How does a small protein grip a surface where oily methionine, leucine and phenylalanine side chains lie beside charged glutamates and exposed backbone? It has to cover the greasy parts while leaving the polar groups with partners, whether its own or water. That is the problem posed by this site on a Ref family protein from Endozoicomonas.

The target sequence is MKRQQYKNLAASIGCLACEKMNMPGTPAQLHHPRAGQGMAQRASDYDVIPLCREHHQGSVLSVHMTPVEFKFLFGTEQQLSDETRQRVADLKQQSIGGSYD

The starting design, an 81-residue minibinder, is QSSSSSPSAEELRIIRSILKRYLDRLLSFLPGFDRKLKRKFRNKIKEILENLESDDAESVKEKIFRLFSEQQREYRRLRRQ

Folding the sequences together gives this model.
């Protein structure tokens, strides 16, 4: 799967944090985890996590501003990245089958 | 997993931080909430705090998620008016 297609599908999921609070469908930005600095920007496109503005960069409860509190409630960046990757794989499988069904 | 144990001292500190940040936002950020609605959510925060040592960490998370979703529903309701 190409990077731009991956990112489009990841964004389409909506904010994972809002979804865990039983509020699905919140428009999301793409958060790039800080693992693997340097060359990580290209590799991290497959590690993006969809989060709304509040949970991405907000001052109350966000991965950027309150990472310890965010991790406690919603899981680690690795866990969320893995969940996102699985959700994108599921969406791709639906897309491949849906054109001819 | 360690789902049935009481929160550790570190986890209690994190939970109190979450609830304090939420209370500060409730008092300053939610201009559509009247005094009665703010008191309702303040009392819910107080109840969570009062039971922290008797609840396990997973139960506390569920209470916090319920609190957040209830507040979001009230906020959405006010924006539709």
């Amino acid at each position: 799967m190409k990077r731009q297609q991956y990112k489009n599908l990841a964004a389409s999921i909506g904010c994972l944090a809002c979804e865990k609070m039983n509020m699905p469908g919140t428009p999301a930005q793409l958060h790039h985890p800080r693992a693997g600095q340097g060359m990580a920007q290209r590799a991290s496109d497959y590690d993006v996590i969809p989060l709304c503005r509040e949970h991405h960069q907000g001052s109350v409860l966000s991965v950027h501003m309150t990472p310890v509190e965010f991790k406690f409630l919603f899981g680690t960046e690795q866990q969320l990245s893995d969940e996102t990757r699985q959700r994108v794989a599921d969406l791709k499988q639906q897309s491949i089958g849906g054109s001819y069904d | 997993q360690s789902s049935s144990s009481s929160p550790s001292a570190e986890e209690l500190r994190i939970i109190r931080s979450i609830l304090k940040r939420y209370l500060d936002r409730l008092l300053s950020f939610l201009p559509g909430f009247d005094r009665k609605l703010k008191r309702k959510f303040r009392n819910k925060i107080k109840e969570i705090l009062e039971n922290l040592e008797s609840d396990d960490a997973e139960s506390v998370k569920e209470k916090i998620f319920r609190l957040f979703s209830e507040q979001q529903r009230e906020y959405r309701r006010l924006r539709r008016q």

Every structure here is a model, and every verdict on binding is computed from such models rather than measured.

The binder's first helix lies against target V60, E69 and F72, and its third against target M21, M23 and L73. Edits are always made to the binder, on the best design so far, called the template.

Does K61M/F65Y/R73G improve binding, or is it a liability? It's predicted to be a severe liability. In the template, K61 hydrogen-bonds to the backbone of target F72, F65 rests on target M21, L73 and F74, and R73 meets target M23. The variant cannot be placed reliably, so no new contacts explain the loss.

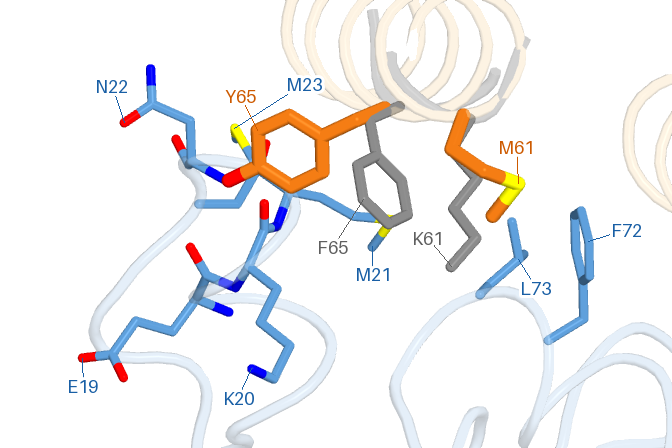
F65Y and K61M are overlaid on the template's pose near target M21, F72 and L73, with old side chains gray, new ones orange and target residues blue. Only one of the repeated predictions is pictured each time, with dashes for its possible hydrogen bonds; the text goes by what most predictions agree on, which may be fewer bonds.

Does E11R/Q72T favour binding or disfavour it? The prediction strongly disfavours it. Binder T72 still meets target M23, but R11 only grazes target F72, which the glutamate lay against. Binder R21 also loses its hold on target V60 and the S59 backbone, so the damage may spread beyond the edits.

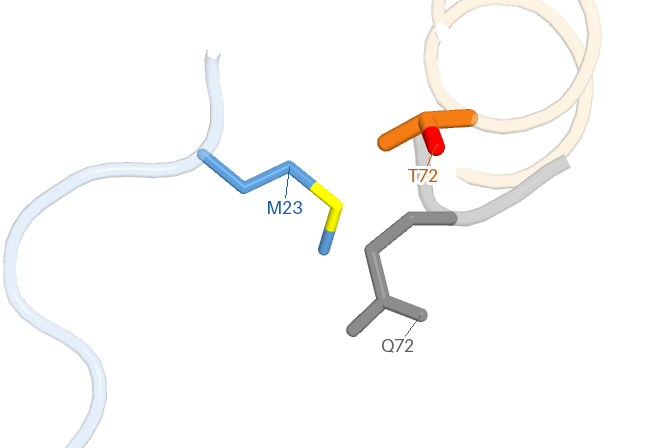
Q72T is shown beside target M23.

For Y22N/R80A, which way does predicted binding move? Upward, and this design becomes the template. Binder Y22 only brushed target V60, while N22 makes no lasting contact, nor does either residue at position 80. The contacts do not explain the gain.

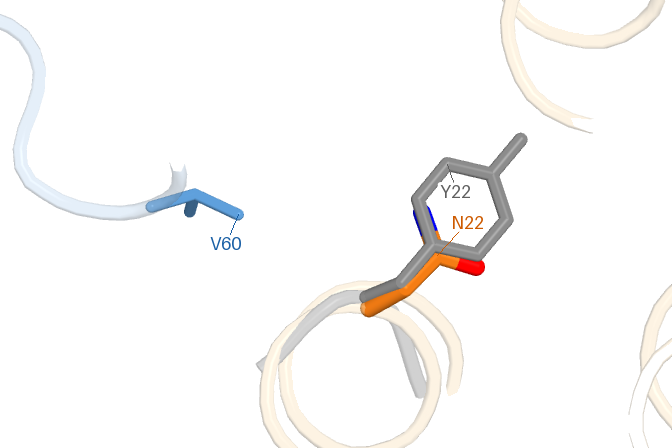
Y22N is shown with target V60.

Is K61V/F68W an improvement or a liability? A serious liability, as modelled. Binder W68 keeps the contacts with target M21 and L61, and V61 those with target F72 and L73. Valine's side chain, however, cannot donate lysine's hydrogen bond to the target backbone. That loss or tryptophan's bulk may outweigh a new salt bridge from binder R21 to target E69.

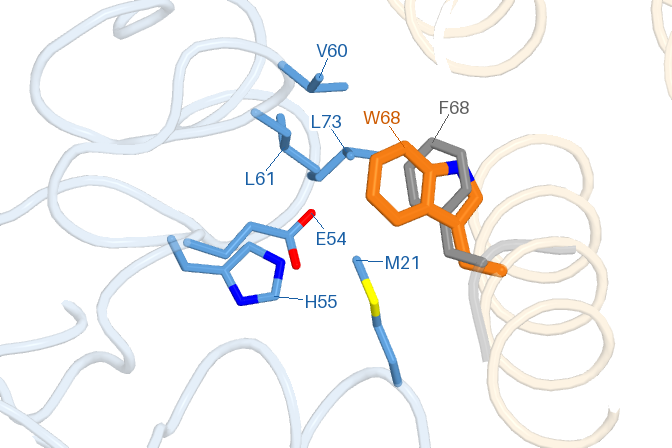
F68W appears among target M21, L61 and L73.

Does E11R/F65Y favour or disfavour binding? Neither, the prediction suggests, and the template stays. Binder R11 lies against target F72, while Y65 adds contact with target K20 and a hydrogen bond to the target L73 backbone. Binder K61 loses touch with that same leucine, so gains and losses may cancel.

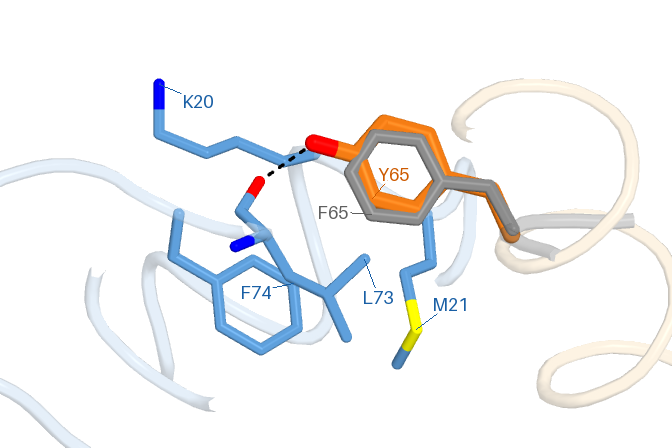
F65Y is shown with target K20, M21, L73 and F74.

In which direction does R25S/A57V take binding? Upward in the model, and both edits are carried forward. Binder S25 gives up a salt bridge to target E54 but stays against target V60. Binder V57 reaches target F72, where alanine had no stable contact. Covering more of that ring plausibly helps, though neither edit is tested alone.

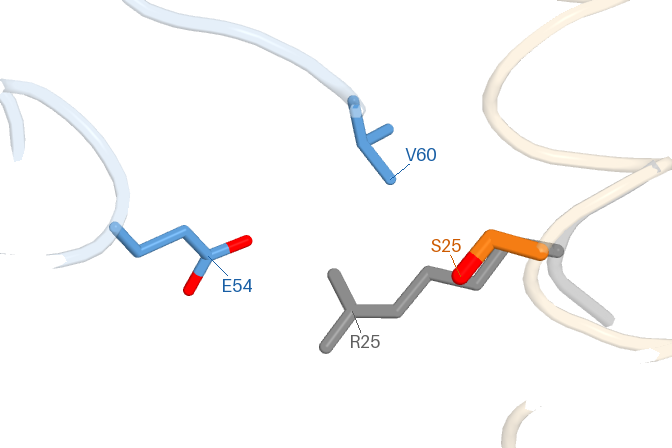
R25S appears beside target E54 and V60.

Does R21T/R73M help binding, or is it a liability? It's a predicted liability. Binder M73 meets target M23 as arginine did. The short T21 touches target V60 but gives up target T66 and the hydrogen bond to the S59 backbone, suggesting that arginine's reach matters at this loop.

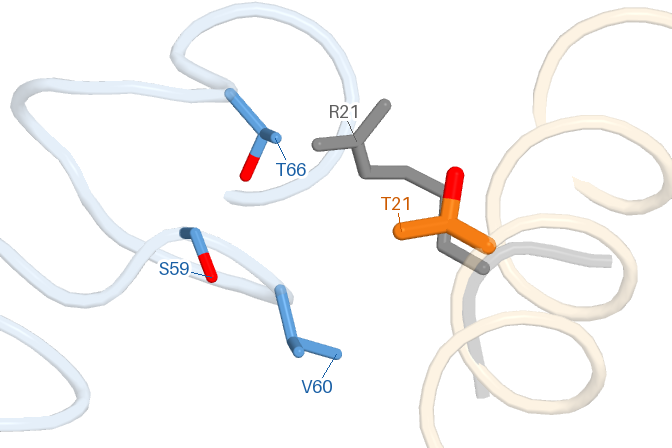
R21T is shown with target S59, V60 and T66.

Is binding favoured or disfavoured by E11F/F65Y? Disfavoured, by prediction. Binder F11 stays against target F72, and Y65 retains phenylalanine's partners while again bonding to the backbone of target L73. These contacts leave the decline unexplained, and show that an extra hydrogen bond is no guarantee.

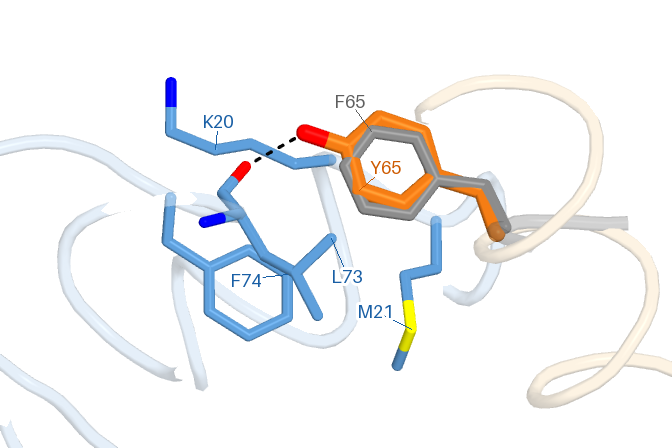
F65Y appears among target K20, M21, L73 and F74.

For E11L/F65N, where does computed binding go? Sharply downward. Binder L11 keeps target F72, but N65 holds only target M21, letting go of L73 and F74. A small polar amide probably suits this oily patch poorly, even though neighbouring binder residues pick up contacts.

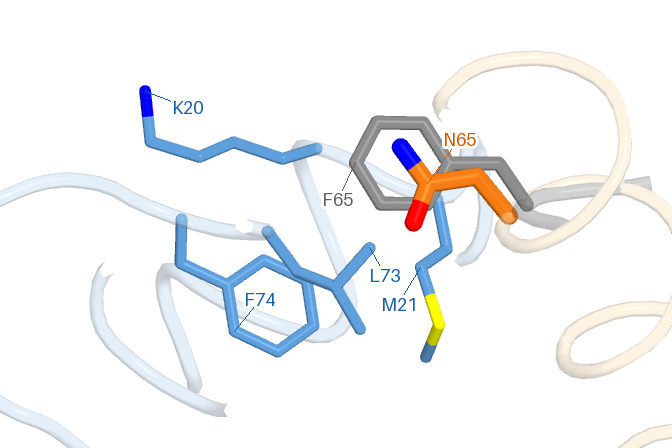
F65N is shown with target K20, M21, L73 and F74.

Does E11V/S69W/Q72L improve binding or hinder it? It's expected to hinder it greatly. In the template, E11 meets target F72, and both S69 and Q72 meet target M23. No dependable bound arrangement emerges for the variant, so crowding by the large tryptophan is only a guess.

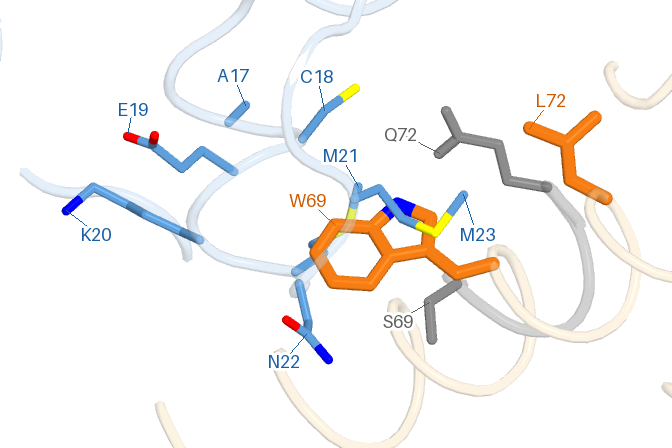
S69W and Q72L are overlaid on the template's pose near target M21, N22 and M23.

Does S17D/K61A favour binding or work against it? It works heavily against it in the prediction, which yields no trustworthy placement. The edits remove the side chains that hydrogen-bond to target E69 and the target F72 backbone. Aspartate may also be repelled by that glutamate's like charge.

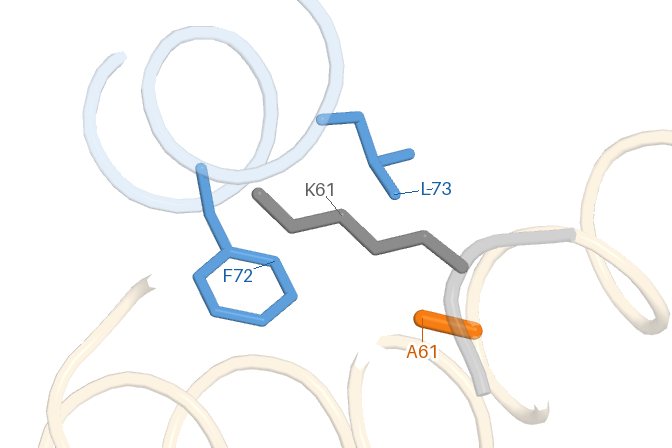
K61A is overlaid on the template's pose beside target F72 and L73.

Which way does I14W/N22L shift predicted binding? Far downward. Binder I14 fits against target V68, E69 and F72, whereas tryptophan loses the glutamate. Binder position 22 merely skims target V60 before and after, so a poor fit of the bulky ring seems the likelier cause.

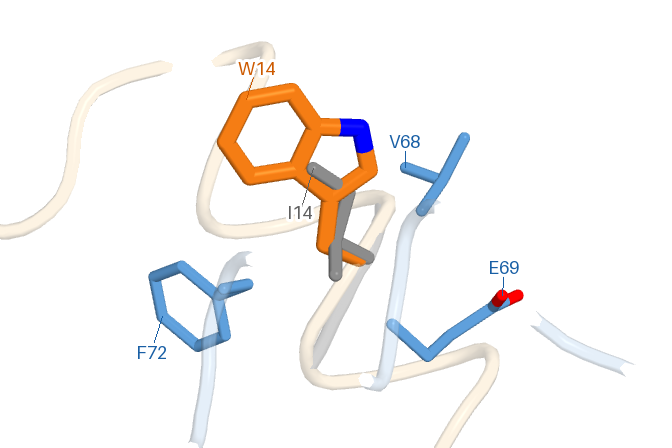
I14W is shown with target V68, E69 and F72.

Is I64A/F68M an asset or a liability? A liability, as computed. Binder M68 keeps target M21 and L61 and adds L73, but A64 no longer reaches that leucine. Flexible methionine may be an incomplete substitute for the packing that isoleucine and phenylalanine supply together.

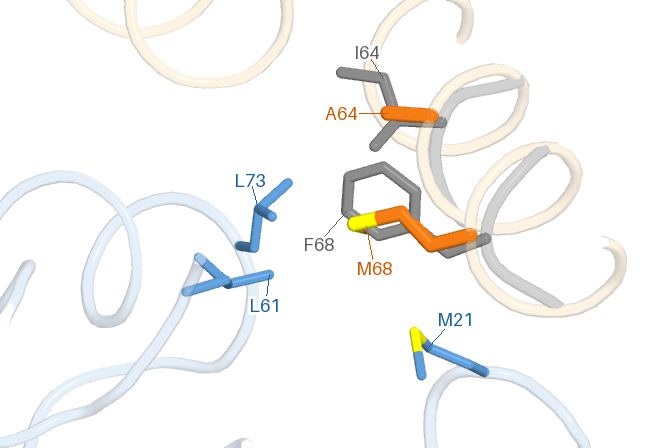
F68M and I64A appear with target M21, L61 and L73.

Does N22Q/V57A favour binding or disfavour it? The model disfavours it. Binder Q22, like the asparagine, hardly meets target V60, while A57 loses target F72. Because S25 remains in place, this supports the idea that valine contributed to the earlier gain, though the glutamine prevents a clean test.

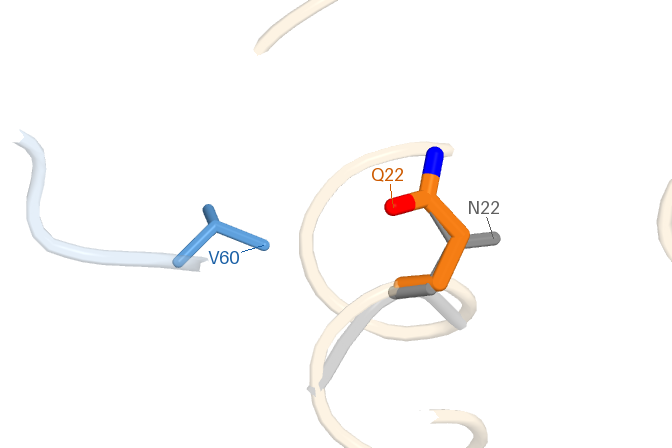
N22Q is shown beside target V60.

For E11L/I15F, what is the direction of any change? Steeply downward for predicted binding. Both new side chains still meet target F72, but binder K61 loses its backbone hydrogen bond there, S17 its packing against target E69, and I64 its contact with target L73. The larger ring may be nudging both helices out of position.

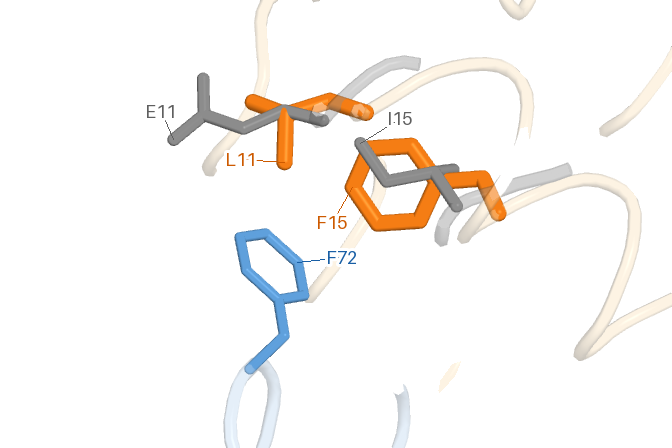
E11L and I15F appear beside target F72.

Does E58K/F65L/S69G improve binding, or is it a liability? It improves predicted binding and becomes the template. Binder L65 keeps only target F74, G69 just brushes target M21 and M23, and position 58 still has no stable contact. Meanwhile binder F68 gains target L73. Smaller side chains may let the helix settle better, but no single edit can take the credit.

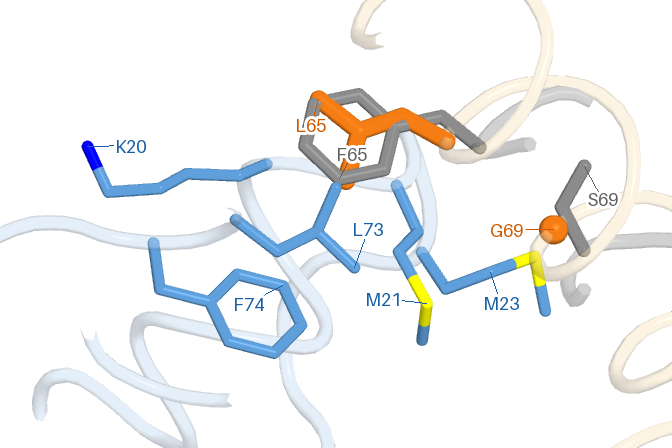
F65L and S69G are shown with target M21, M23, L73 and F74.

Is E11Y/I18T favourable or unfavourable? Very unfavourable, as modelled. Binder Y11 keeps target F72. Binder I18 nestled against target E69, F72 and L73, whereas threonine scarcely reaches the glutamate and leucine. This lost packing, along with binder R21's lost bond to target S59, probably outweighs a new hydrogen bond from binder R73 to the target N22 backbone.

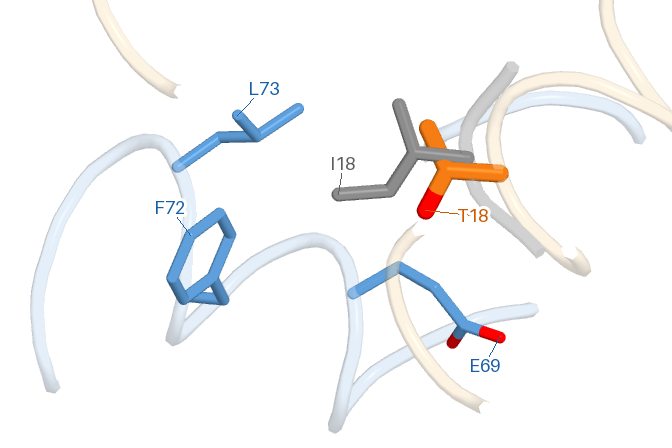
I18T appears with target E69, F72 and L73.

Where does E11A/L65T/G69A send computed binding? Downward. Binder A11 retains target F72 and A69 rests on target M23, but T65 trades target F74 for M21. Farther off, binder R21 loses its bond to target S59, and S25 leaves target V60, hinting at a shift of the whole binder.

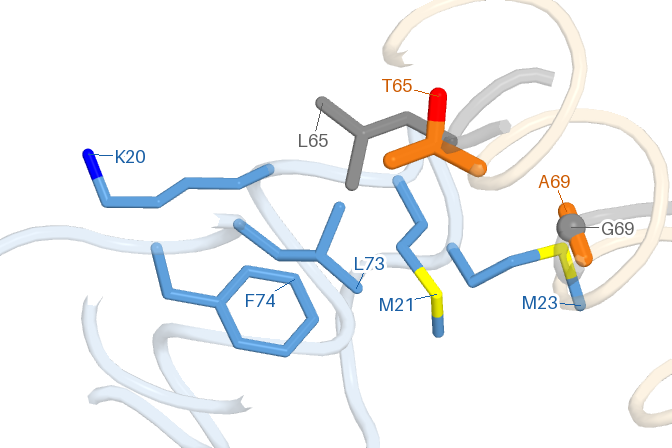
L65T and G69A are shown with target M21, M23 and F74.

The best design overall therefore carries Y22N/R25S/A57V/E58K/F65L/S69G/R80A. It is predicted to bind far better than the starting design, with a confidently modelled interface.

Its sequence is QSSSSSPSAEELRIIRSILKRNLDSLLSFLPGFDRKLKRKFRNKIKEILENLESDDVKSVKEKILRLFGEQQREYRRLRAQ

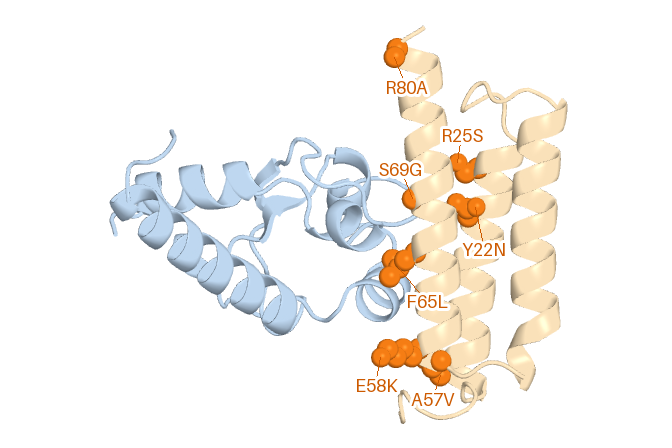
The whole final complex shows the target in pale blue and the binder in pale orange, with side chains that differ from the start as orange spheres.

What, then, does this target want? The predictions favour a closely fitted hydrophobic centre: binder I14, I15, I18 and V57 around target F72, binder I64 and F68 against target L73, and an oily residue such as leucine at position 65 to reach target F74. Around it they favour hydrogen-bond donors: S17 for target E69, the long R21 for the target S59 and V60 backbone, and K61 for the target F72 backbone. Binder Q72, R73 and R76 cover target M23 with their long side chains, beside a small residue at binder position 69. The salt bridge to target E54 appears dispensable, and no design that replaces binder E11 comes out ahead.

The predictions discourage larger aromatics at binder positions 14, 15, 68 and 69, small polar residues at 18 and 65, an acid at 17, and shortening 21, 57, 61 or 64. Since the edits always come in groups, each of these preferences remains an inference.